Nanobody recognition of a DUF2288 domain-containing protein

The surface this nanobody covers, on a DUF2288 domain-containing protein from Gammaproteobacteria, runs from a helix into an adjoining strand and across a neighbouring hydrophobic patch. All structures and binding effects described here are computed, and none has been measured.

Target sequence: MGDDESLGHRERLNLETGRISWDELARFFARGVVIHVAAGMDLVEVAECLSRDDVPTLEGWLNAGRVARASDDDARAWTAANTEFWCVVVAPWVVVQELDPEQAAEVTPAGAPIAAG

Starting nanobody: DVQLVESGGGLVQPGGSLRLSCAASGFTISRYNMGWFRQAPGKEREFIGAINAYNGRTFYAVSVKGRFTISRDNSKNTLYLQMNSLRPEDTAVYYCAARSKPGPIGGDNFDYWGQGTLVTVSS

Modelled complex:
């Protein structure tokens, strides 16, 4: 029953994901709207739940530490590492998940010196 | 420089198949959302489908689902569109496009575009 409602919306959110660097993210953090999603979670699934206001599911993730509003400690670590993120916007929230080290290292020098930001 | 070059377009009869290629240079396609669009004469550009950088999943417009398949070959930095069971209404110029940033889907939020390749399906 919910397949039709979530399928089109989830596809839209998936297509709206992209990359953002800490340099770009910091101003959203300053406004308190950054939600950090733990490694191993599906960023798109979290975004979908946020957009549906699925409170029971979100509370479960919050209690388990899988989803959280970004903290000052997070910001300090991200500044030190110049972290890059997968990102999707669910207004007013900016939902992010850190690229794992393998993804962050996948820039190919043979393609060109100009890397997409 | 970033460049996308489509190829593989041509004339095909209804029910036929074509495979389009989009060779990318200047960036690594696996880090970008890669999409296919088409524009028929006198019509607005239509989203066909995409392969998502985050999880590699493919998505298709209802008009082509089940007939078109998007894939990529990261070692060749190339995106593909396999078009099967072609119909006259599939006649259009086909474009590939790339986007790294998050945001709503629309023509103005894809950063790079190819020049297009013409597909004609004549009955």
């Amino acid at each position: 029953m919910g397949d039709d409602e979530s399928l089109g919306h989830r596809e839209r959110l998936n297509l709206e994901t992209g990359r953002i660097s800490w340099d770009e993210l910091a101003r959203f953090f300053a406004r308190g709207v950054v939600i950090h999603v733990a490694a191993g979670m599906d960023l798109v699934e979290v975004a979908e739940c946020l957009s549906r206001d699925d409170v029971p599911t979100l509370e479960g993730w919050l209690n388990a530490g899988r989803v959280a509003r970004a903290s000052d400690d997070d910001a300090r670590a991200w500044t030190a590492a110049n972290t890059e993120f997968w990102c999707v916007v669910v207004a007013p929230w900016v939902v992010v998940q850190e690229l794992d080290p393998e993804q962050a290292a996948e820039v190919t020098p043979a393609g060109a010196p100009i890397a997409a930001g | 420089d970033v460049q996308l070059v489509e190829s593989g377009g041509g004339l095909v009869q209804p029910g036929g198949s074509l495979r389009l290629s989009c060779a990318a240079s200047g960036f690594t396609i696996s880090r970008y959302n890669m999409g296919w669009f088409r524009q028929a004469p006198g019509k607005e550009r239509e989203f066909i489908g995409a392969i998502n950088a985050y999880n590699g999943r493919t998505f298709y417009a209802v008009s082509v689902k089940g007939r078109f398949t998007i894939s990529r070959d990261n070692s060749k930095n190339t995106l593909y569109l396999q078009m099967n069971s072609l119909r006259p209404e599939d006649t259009a110029v086909y474009y590939c496009a790339a986007r790294s940033k998050p945001g709503p889907i629309g023509g103005d939020n894809f950063d790079y575009w190819g020049q297009g390749t013409l597909v004609t399906v004549s009955s």

Numbering is sequential along each chain, without an antibody scheme, and residues belong to the binder unless labelled as the target's. Initially, the three binding loops (CDR1, CDR2 and CDR3) gather around target N14 to R19, while CDR2 also reaches target L43, V44 and W86. Each mutant is built on and compared with the template, the best design so far.

In N33→S/F59→H, the original CDR1 asparagine hydrogen-bonds to the target T17 backbone, and the CDR2 phenylalanine covers target E11, N14 and L15. This form is predicted to grip the target less tightly. H59 keeps those partners, adding target L7 and a bond to target N14, but S33 only grazes target T17. Serine may be too short to keep the backbone bond.

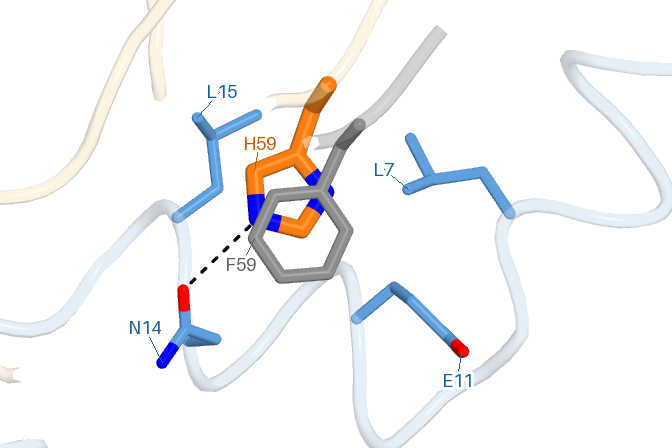
F59→H beside target L7, E11, N14 and L15, with the old side chain gray, the new one orange and target residues blue. Each close-up shows one of several predicted models, with close polar atoms joined by dashes; the text follows the consensus of the predictions, so the two can differ.

R31→N/P104→S replaces a CDR1 arginine that lies against target R19 and E106, pairs with target E84 and bonds to the target Q103 backbone. The CDR3 proline brushes target E16. The mutant is presumably far inferior to the template in binding. In a shifted pose, N31 retains only target R19, S104 meets target V89, and I105 leaves target L15. Shorter reach and a looser loop could both contribute.

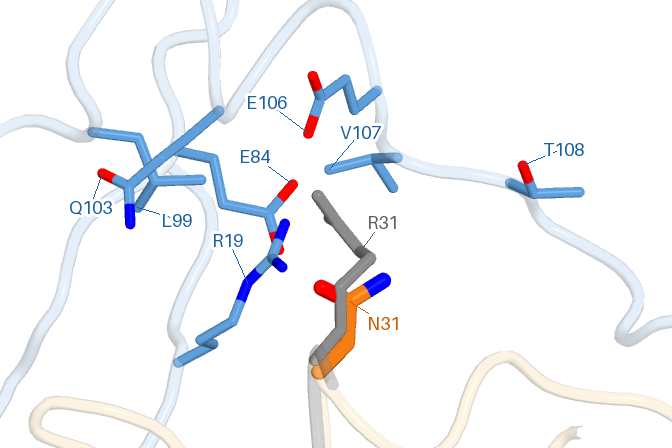
R31→N with target R19, E84, Q103 and E106.

R31→W/N55→P changes the same arginine and a CDR2 asparagine bonded to target N14. In brief, the prediction is much worse. No reliable pose emerges, so contacts cannot explain the result, although proline has no amide side chain to offer.

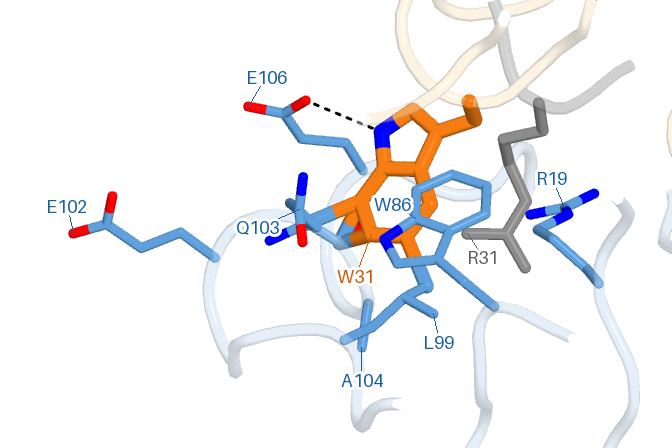
R31→W with target R19, W86, Q103 and E106.

F27→L/A50→I alters a CDR1 phenylalanine without a steady partner and a CDR2 alanine that skims target L15. The predicted call is enhanced binding, and this mutant becomes the template. L27 and I50 only graze target P109 and L15, respectively, but the pose shifts: Y32 bonds to target R19, and R57 forms a salt bridge with target E11. The benefit may be indirect, arising from how the loops sit.

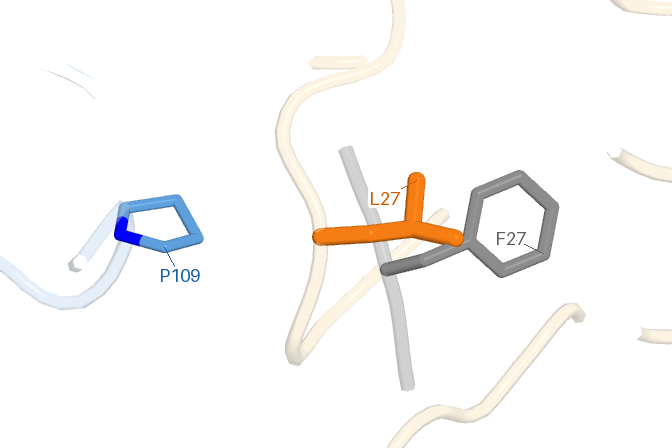
F27→L beside target P109.

L27→M/I105→F changes the leucine near target P109 and a CDR3 isoleucine resting on target L15. There is reason to expect much weaker binding. The complex cannot be modelled with confidence, leaving crowding by the larger ring as conjecture.

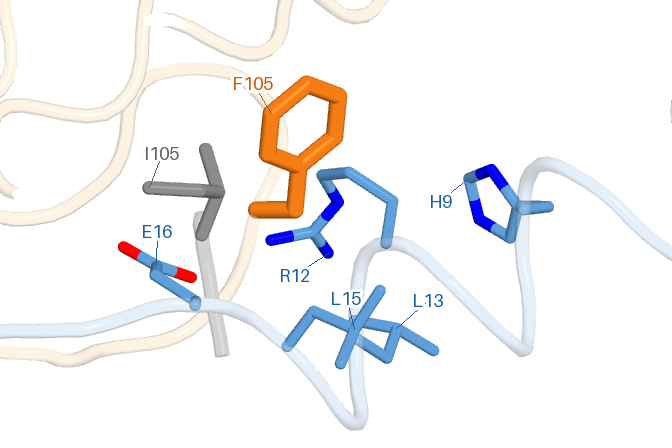
I105→F with target H9, R12, L13, L15 and E16.

K101→T/G103→N replaces a CDR3 lysine salt-bridged to target E24 and a glycine bonded backbone to backbone with target E16. This form is expected to hold the target far less tightly. T101 bonds instead to the target R19 backbone, and N103 still bonds to target E16 but without the main-chain pairing. The pose moves, and N52 loses its bonds to target N14 and T17. Glycine may permit a loop shape that asparagine resists.

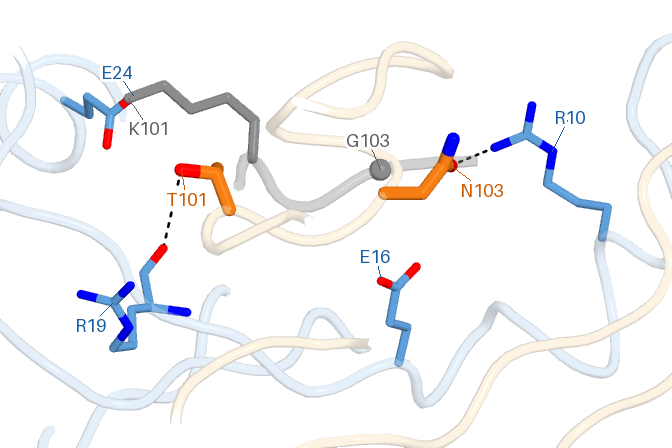
K101→T/G103→N with target R10, E16, R19 and E24.

G26→S/R31→Y changes a CDR1 glycine skirting target P109 and the arginine that pairs with target E84 but sits near the like-charged target R19. In binding, the mutant is presumably superior to the template, and it takes over that role. S26 merely brushes target A110. Y31 keeps the backbone bond to target R19, lies against target W86, Q103, E106 and V107, and hydrogen-bonds to that glutamate, while Y32 loses its bond as the pose adjusts. Broader packing and relief of repulsion plausibly help, though the mutations are not separated.

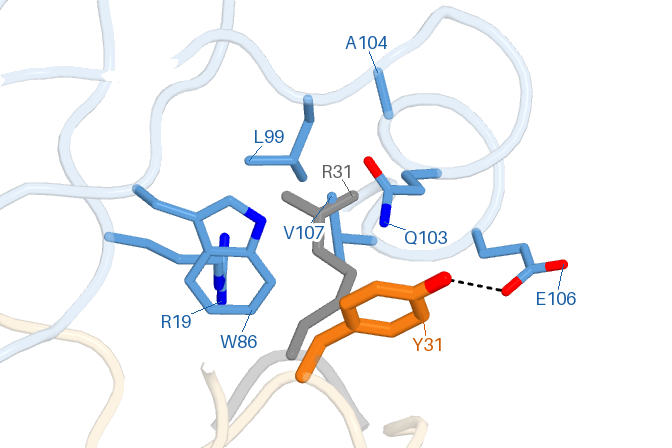
R31→Y with target R19, W86, Q103, E106 and V107.

S30→W/Y32→R replaces CDR1 residues lightly touching target W86 and R19, respectively. The forecast, in short, is much worse. No dependable pose is available to show why. Bulk at position 30 or a positive charge beside target R19 might be responsible.

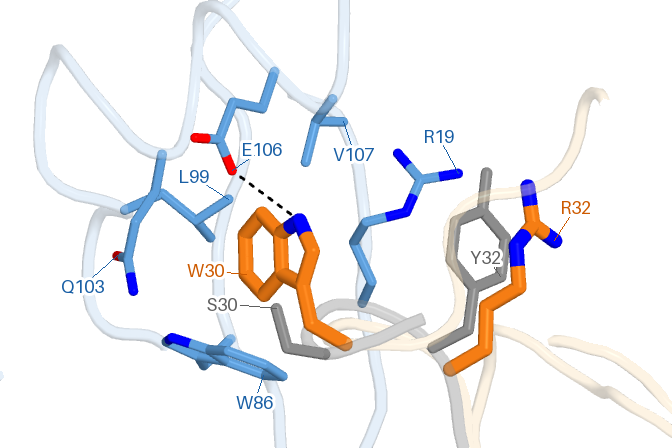
S30→W/Y32→R with target R19, W86, Q103 and E106.

I50→V/G103→N shortens the isoleucine bordering target L15 and replaces the glycine paired with target E16. The calculation points to sharply reduced binding. V50 settles against target L15, but I105 leaves it in the altered pose, and N103 leans on target E16 without the backbone bond. Both mutants carrying N103 lose that pairing, which suggests a shared cause.

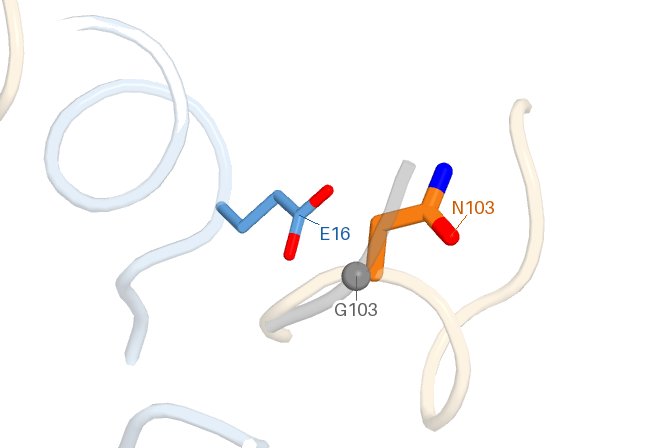
G103→N beside target E16.

F59→P/S100→R removes the ring covering target E11, N14 and L15, along with a CDR3 serine whose backbone pairs with that of target R19. Binding can be expected to be far weaker. R100 preserves the pairing and adds a salt bridge to target E24, whereas P59 reaches only target L15. Lost aromatic cover on the helix, or strain from proline, may outweigh the new bridge.

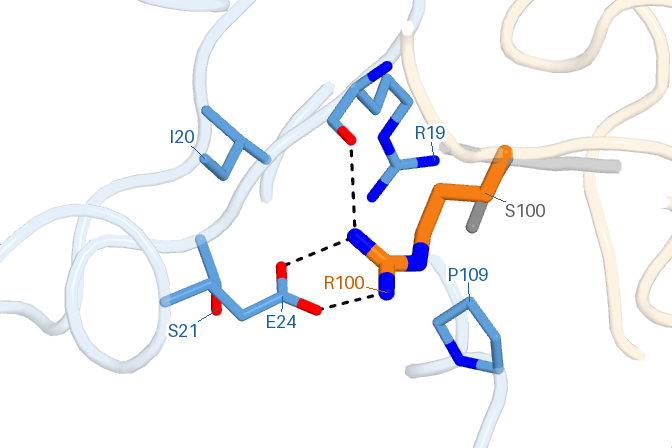
S100→R with target R19, I20, S21 and E24.

K101→F/P102→L changes the lysine, now only loosely touching target G18, R19 and E24, and a CDR3 proline seated on target G18 and C87. The predicted grip of this form is much looser. Its placement is too uncertain to interpret, though the compact, rigid proline may be hard to replace.

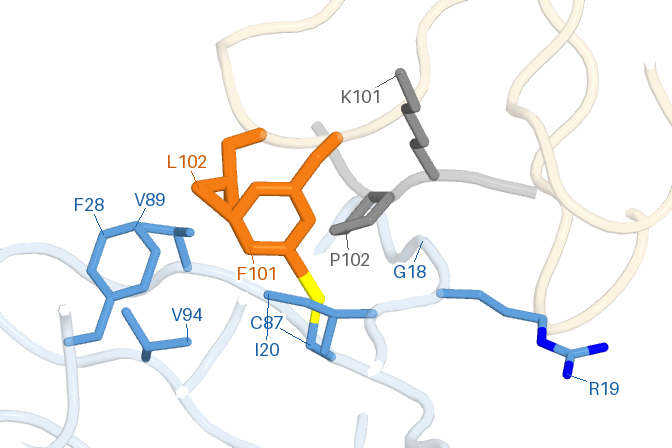
K101→F/P102→L with target G18, R19, F28 and C87.

K101→E/P104→N alters the same lysine and the proline that now rests on target E16. As a binder, the mutant presumably falls far below the template. N104 bonds to target E16 and meets target V89, but E101 lies near target E24. Repulsion between these acids and a less rigid loop may drive the accompanying shift, in which F59 leaves target E11 and N14 and I105 leaves target L15.

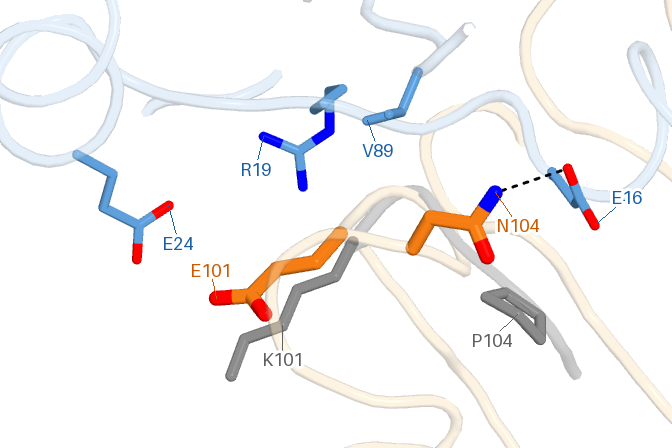
K101→E/P104→N with target E16, R19, E24 and V89.

A53→M/N55→H enlarges a CDR2 alanine touching target W86 and the asparagine bonded to target N14. In a word, the prediction is worse. M53 additionally reaches target G18 and R19, but H55 loses the bond. Y54 also gives up its bonds to target M41 and Q97 and its packing against target L43, suggesting that added bulk unseats the loop.

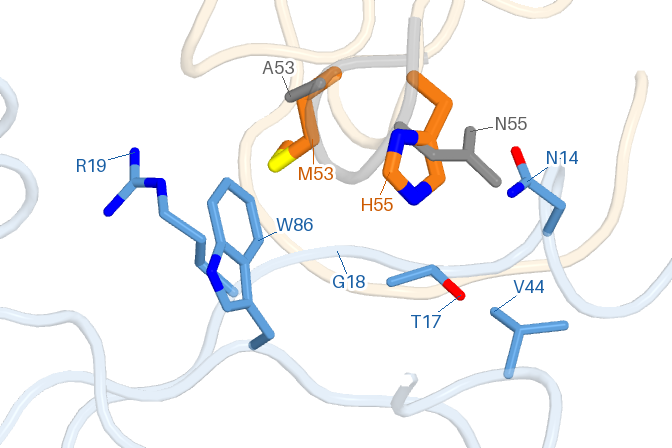
A53→M/N55→H with target N14, G18, R19 and W86.

S100→E/K101→D replaces the serine paired with target R19 and the lysine near target E24. The computed verdict is greatly reduced binding. E100 keeps the pairing and gains a salt bridge to target R19, yet lies near target E84, while D101 faces target E24. CDR2 also loses bonds to target N14 and M41. Repulsion probably outweighs the favorable charge pair.

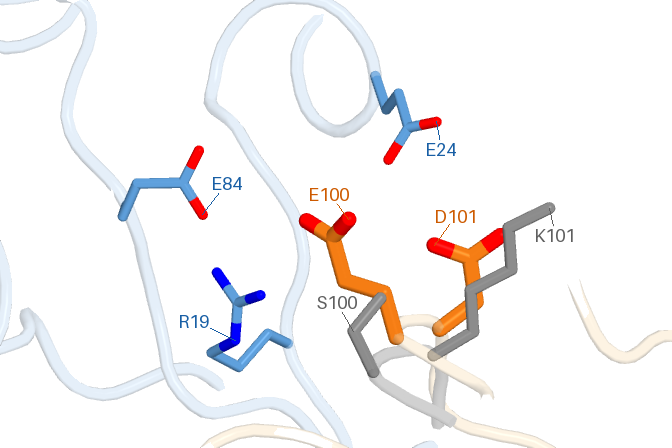
S100→E/K101→D with target R19, E24 and E84.

Y31→R/Y54→G removes two tyrosines. Y31 lies between target W86 and the helix bearing target E106. Y54 nestles among target T17, L43, V44 and W86, bonding to target Q97 and the backbone of target M41 and L43. There are grounds to expect far weaker binding, and no trustworthy pose results. Since earlier templates accommodate R31, suspicion falls mainly on the loss of Y54.

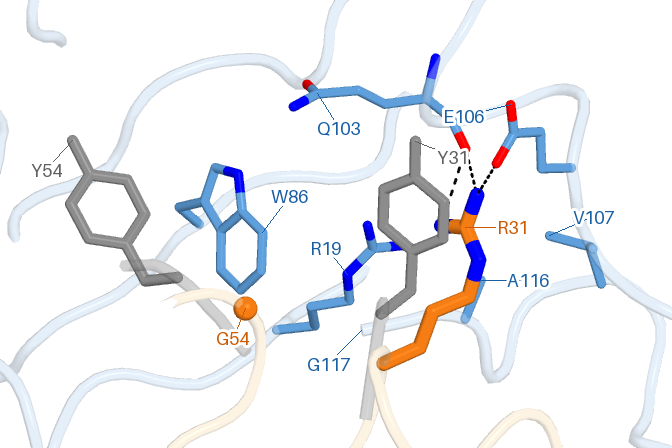
Y31→R/Y54→G with target R19, W86, Q103, E106 and V107.

Y54→V/N55→S changes that CDR2 tyrosine and its neighbour, which bonds to target N14. This form is modelled as gripping much less tightly. Its contacts remain unresolved, but valine has neither the reach nor the hydroxyl of tyrosine, so hydrophobicity alone may be insufficient here.

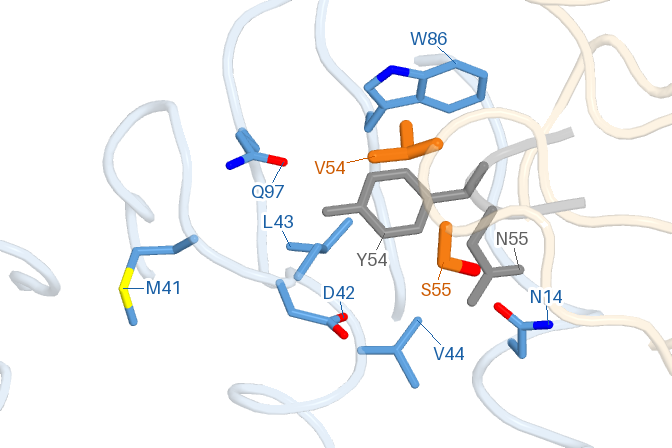
Y54→V/N55→S with target N14, M41, L43, V44, W86 and Q97.

S26→G/K101→G strips away the serine brushing target A110 and the lysine skimming target G18, R19 and E24. Binding is presumably on par with the template, which is retained. The pose shifts, leaving G26 without a steady partner and G101 lightly touching target G18 and R19. Both side chains seem dispensable, hinting that Y31 supplies the earlier predicted gain.

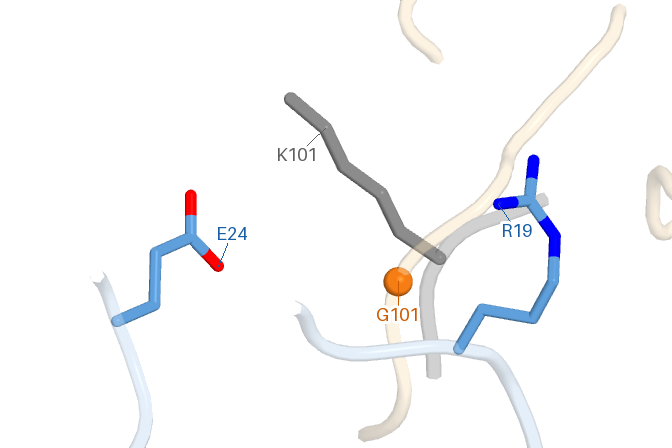
K101→G with target R19 and E24.

Y32→T/S100→G replaces two residues at target R19, the tyrosine grazing it and the serine pairing with its backbone. Put briefly, the expectation is much worse. The binder moves, and neither new residue keeps a steady contact. Glycine could in principle make the same backbone bond, so its loss may reflect added flexibility or missing support from the ring.

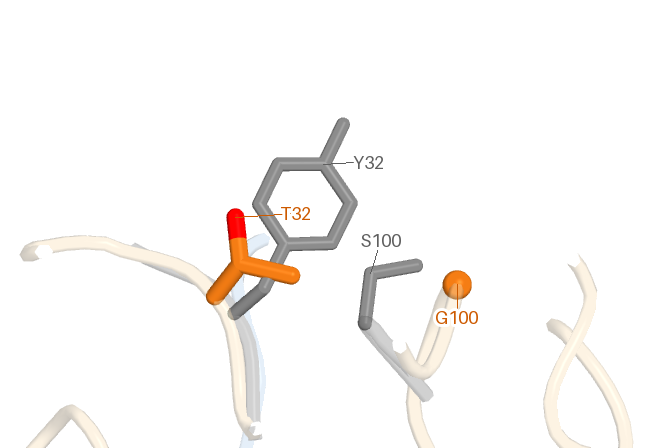
Y32→T/S100→G with the old binder laid onto the new pose and no target residue near enough to draw.

K101→W/G103→V enlarges the lysine near target E24 and the glycine paired with target E16. The predicted effect is severely reduced binding. No convincing pose offers an explanation, but the result fits a preference for glycine at position 103.

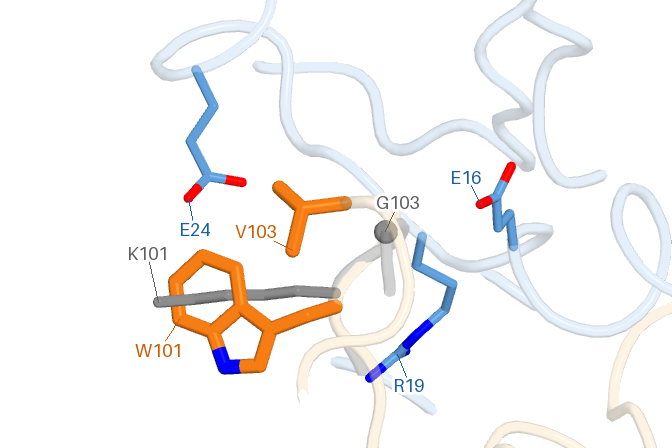
K101→W/G103→V with target E16, R19 and E24.

The best design overall carries G26→S/F27→L/R31→Y/A50→I. It is predicted to bind better than the starting nanobody, with moderate confidence in the modelled interface.

Final nanobody: DVQLVESGGGLVQPGGSLRLSCAASSLTISYYNMGWFRQAPGKEREFIGIINAYNGRTFYAVSVKGRFTISRDNSKNTLYLQMNSLRPEDTAVYYCAARSKPGPIGGDNFDYWGQGTLVTVSS

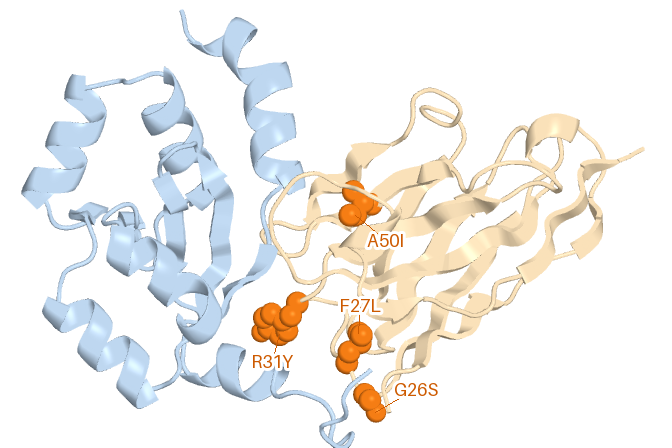
The final complex, with the target pale blue, the binder pale orange and side chains that differ from the start as orange spheres.

The predictions favor tyrosines at positions 31 and 54, each laying a ring against target W86 while hydrogen-bonding nearby. They favor hydrophobic cover for target L15 from F59 and I105, and the small amides N33, N52 and N55 for bonds to target N14 and T17. In CDR3, S100 and G103 supply backbone pairing with target R19 and E16, alongside the compact prolines P102 and P104. L27 and I50 appear useful as a pair despite little direct contact.

Because every mutant combines two mutations, preferences at single positions remain inferences. On that footing, the predictions argue against acids at positions 100 and 101, bulk at 53, any side chain at 103 and loss of the aromatic rings at 54 or 59. New contacts, even salt bridges, seldom appear to compensate for disturbing this arrangement.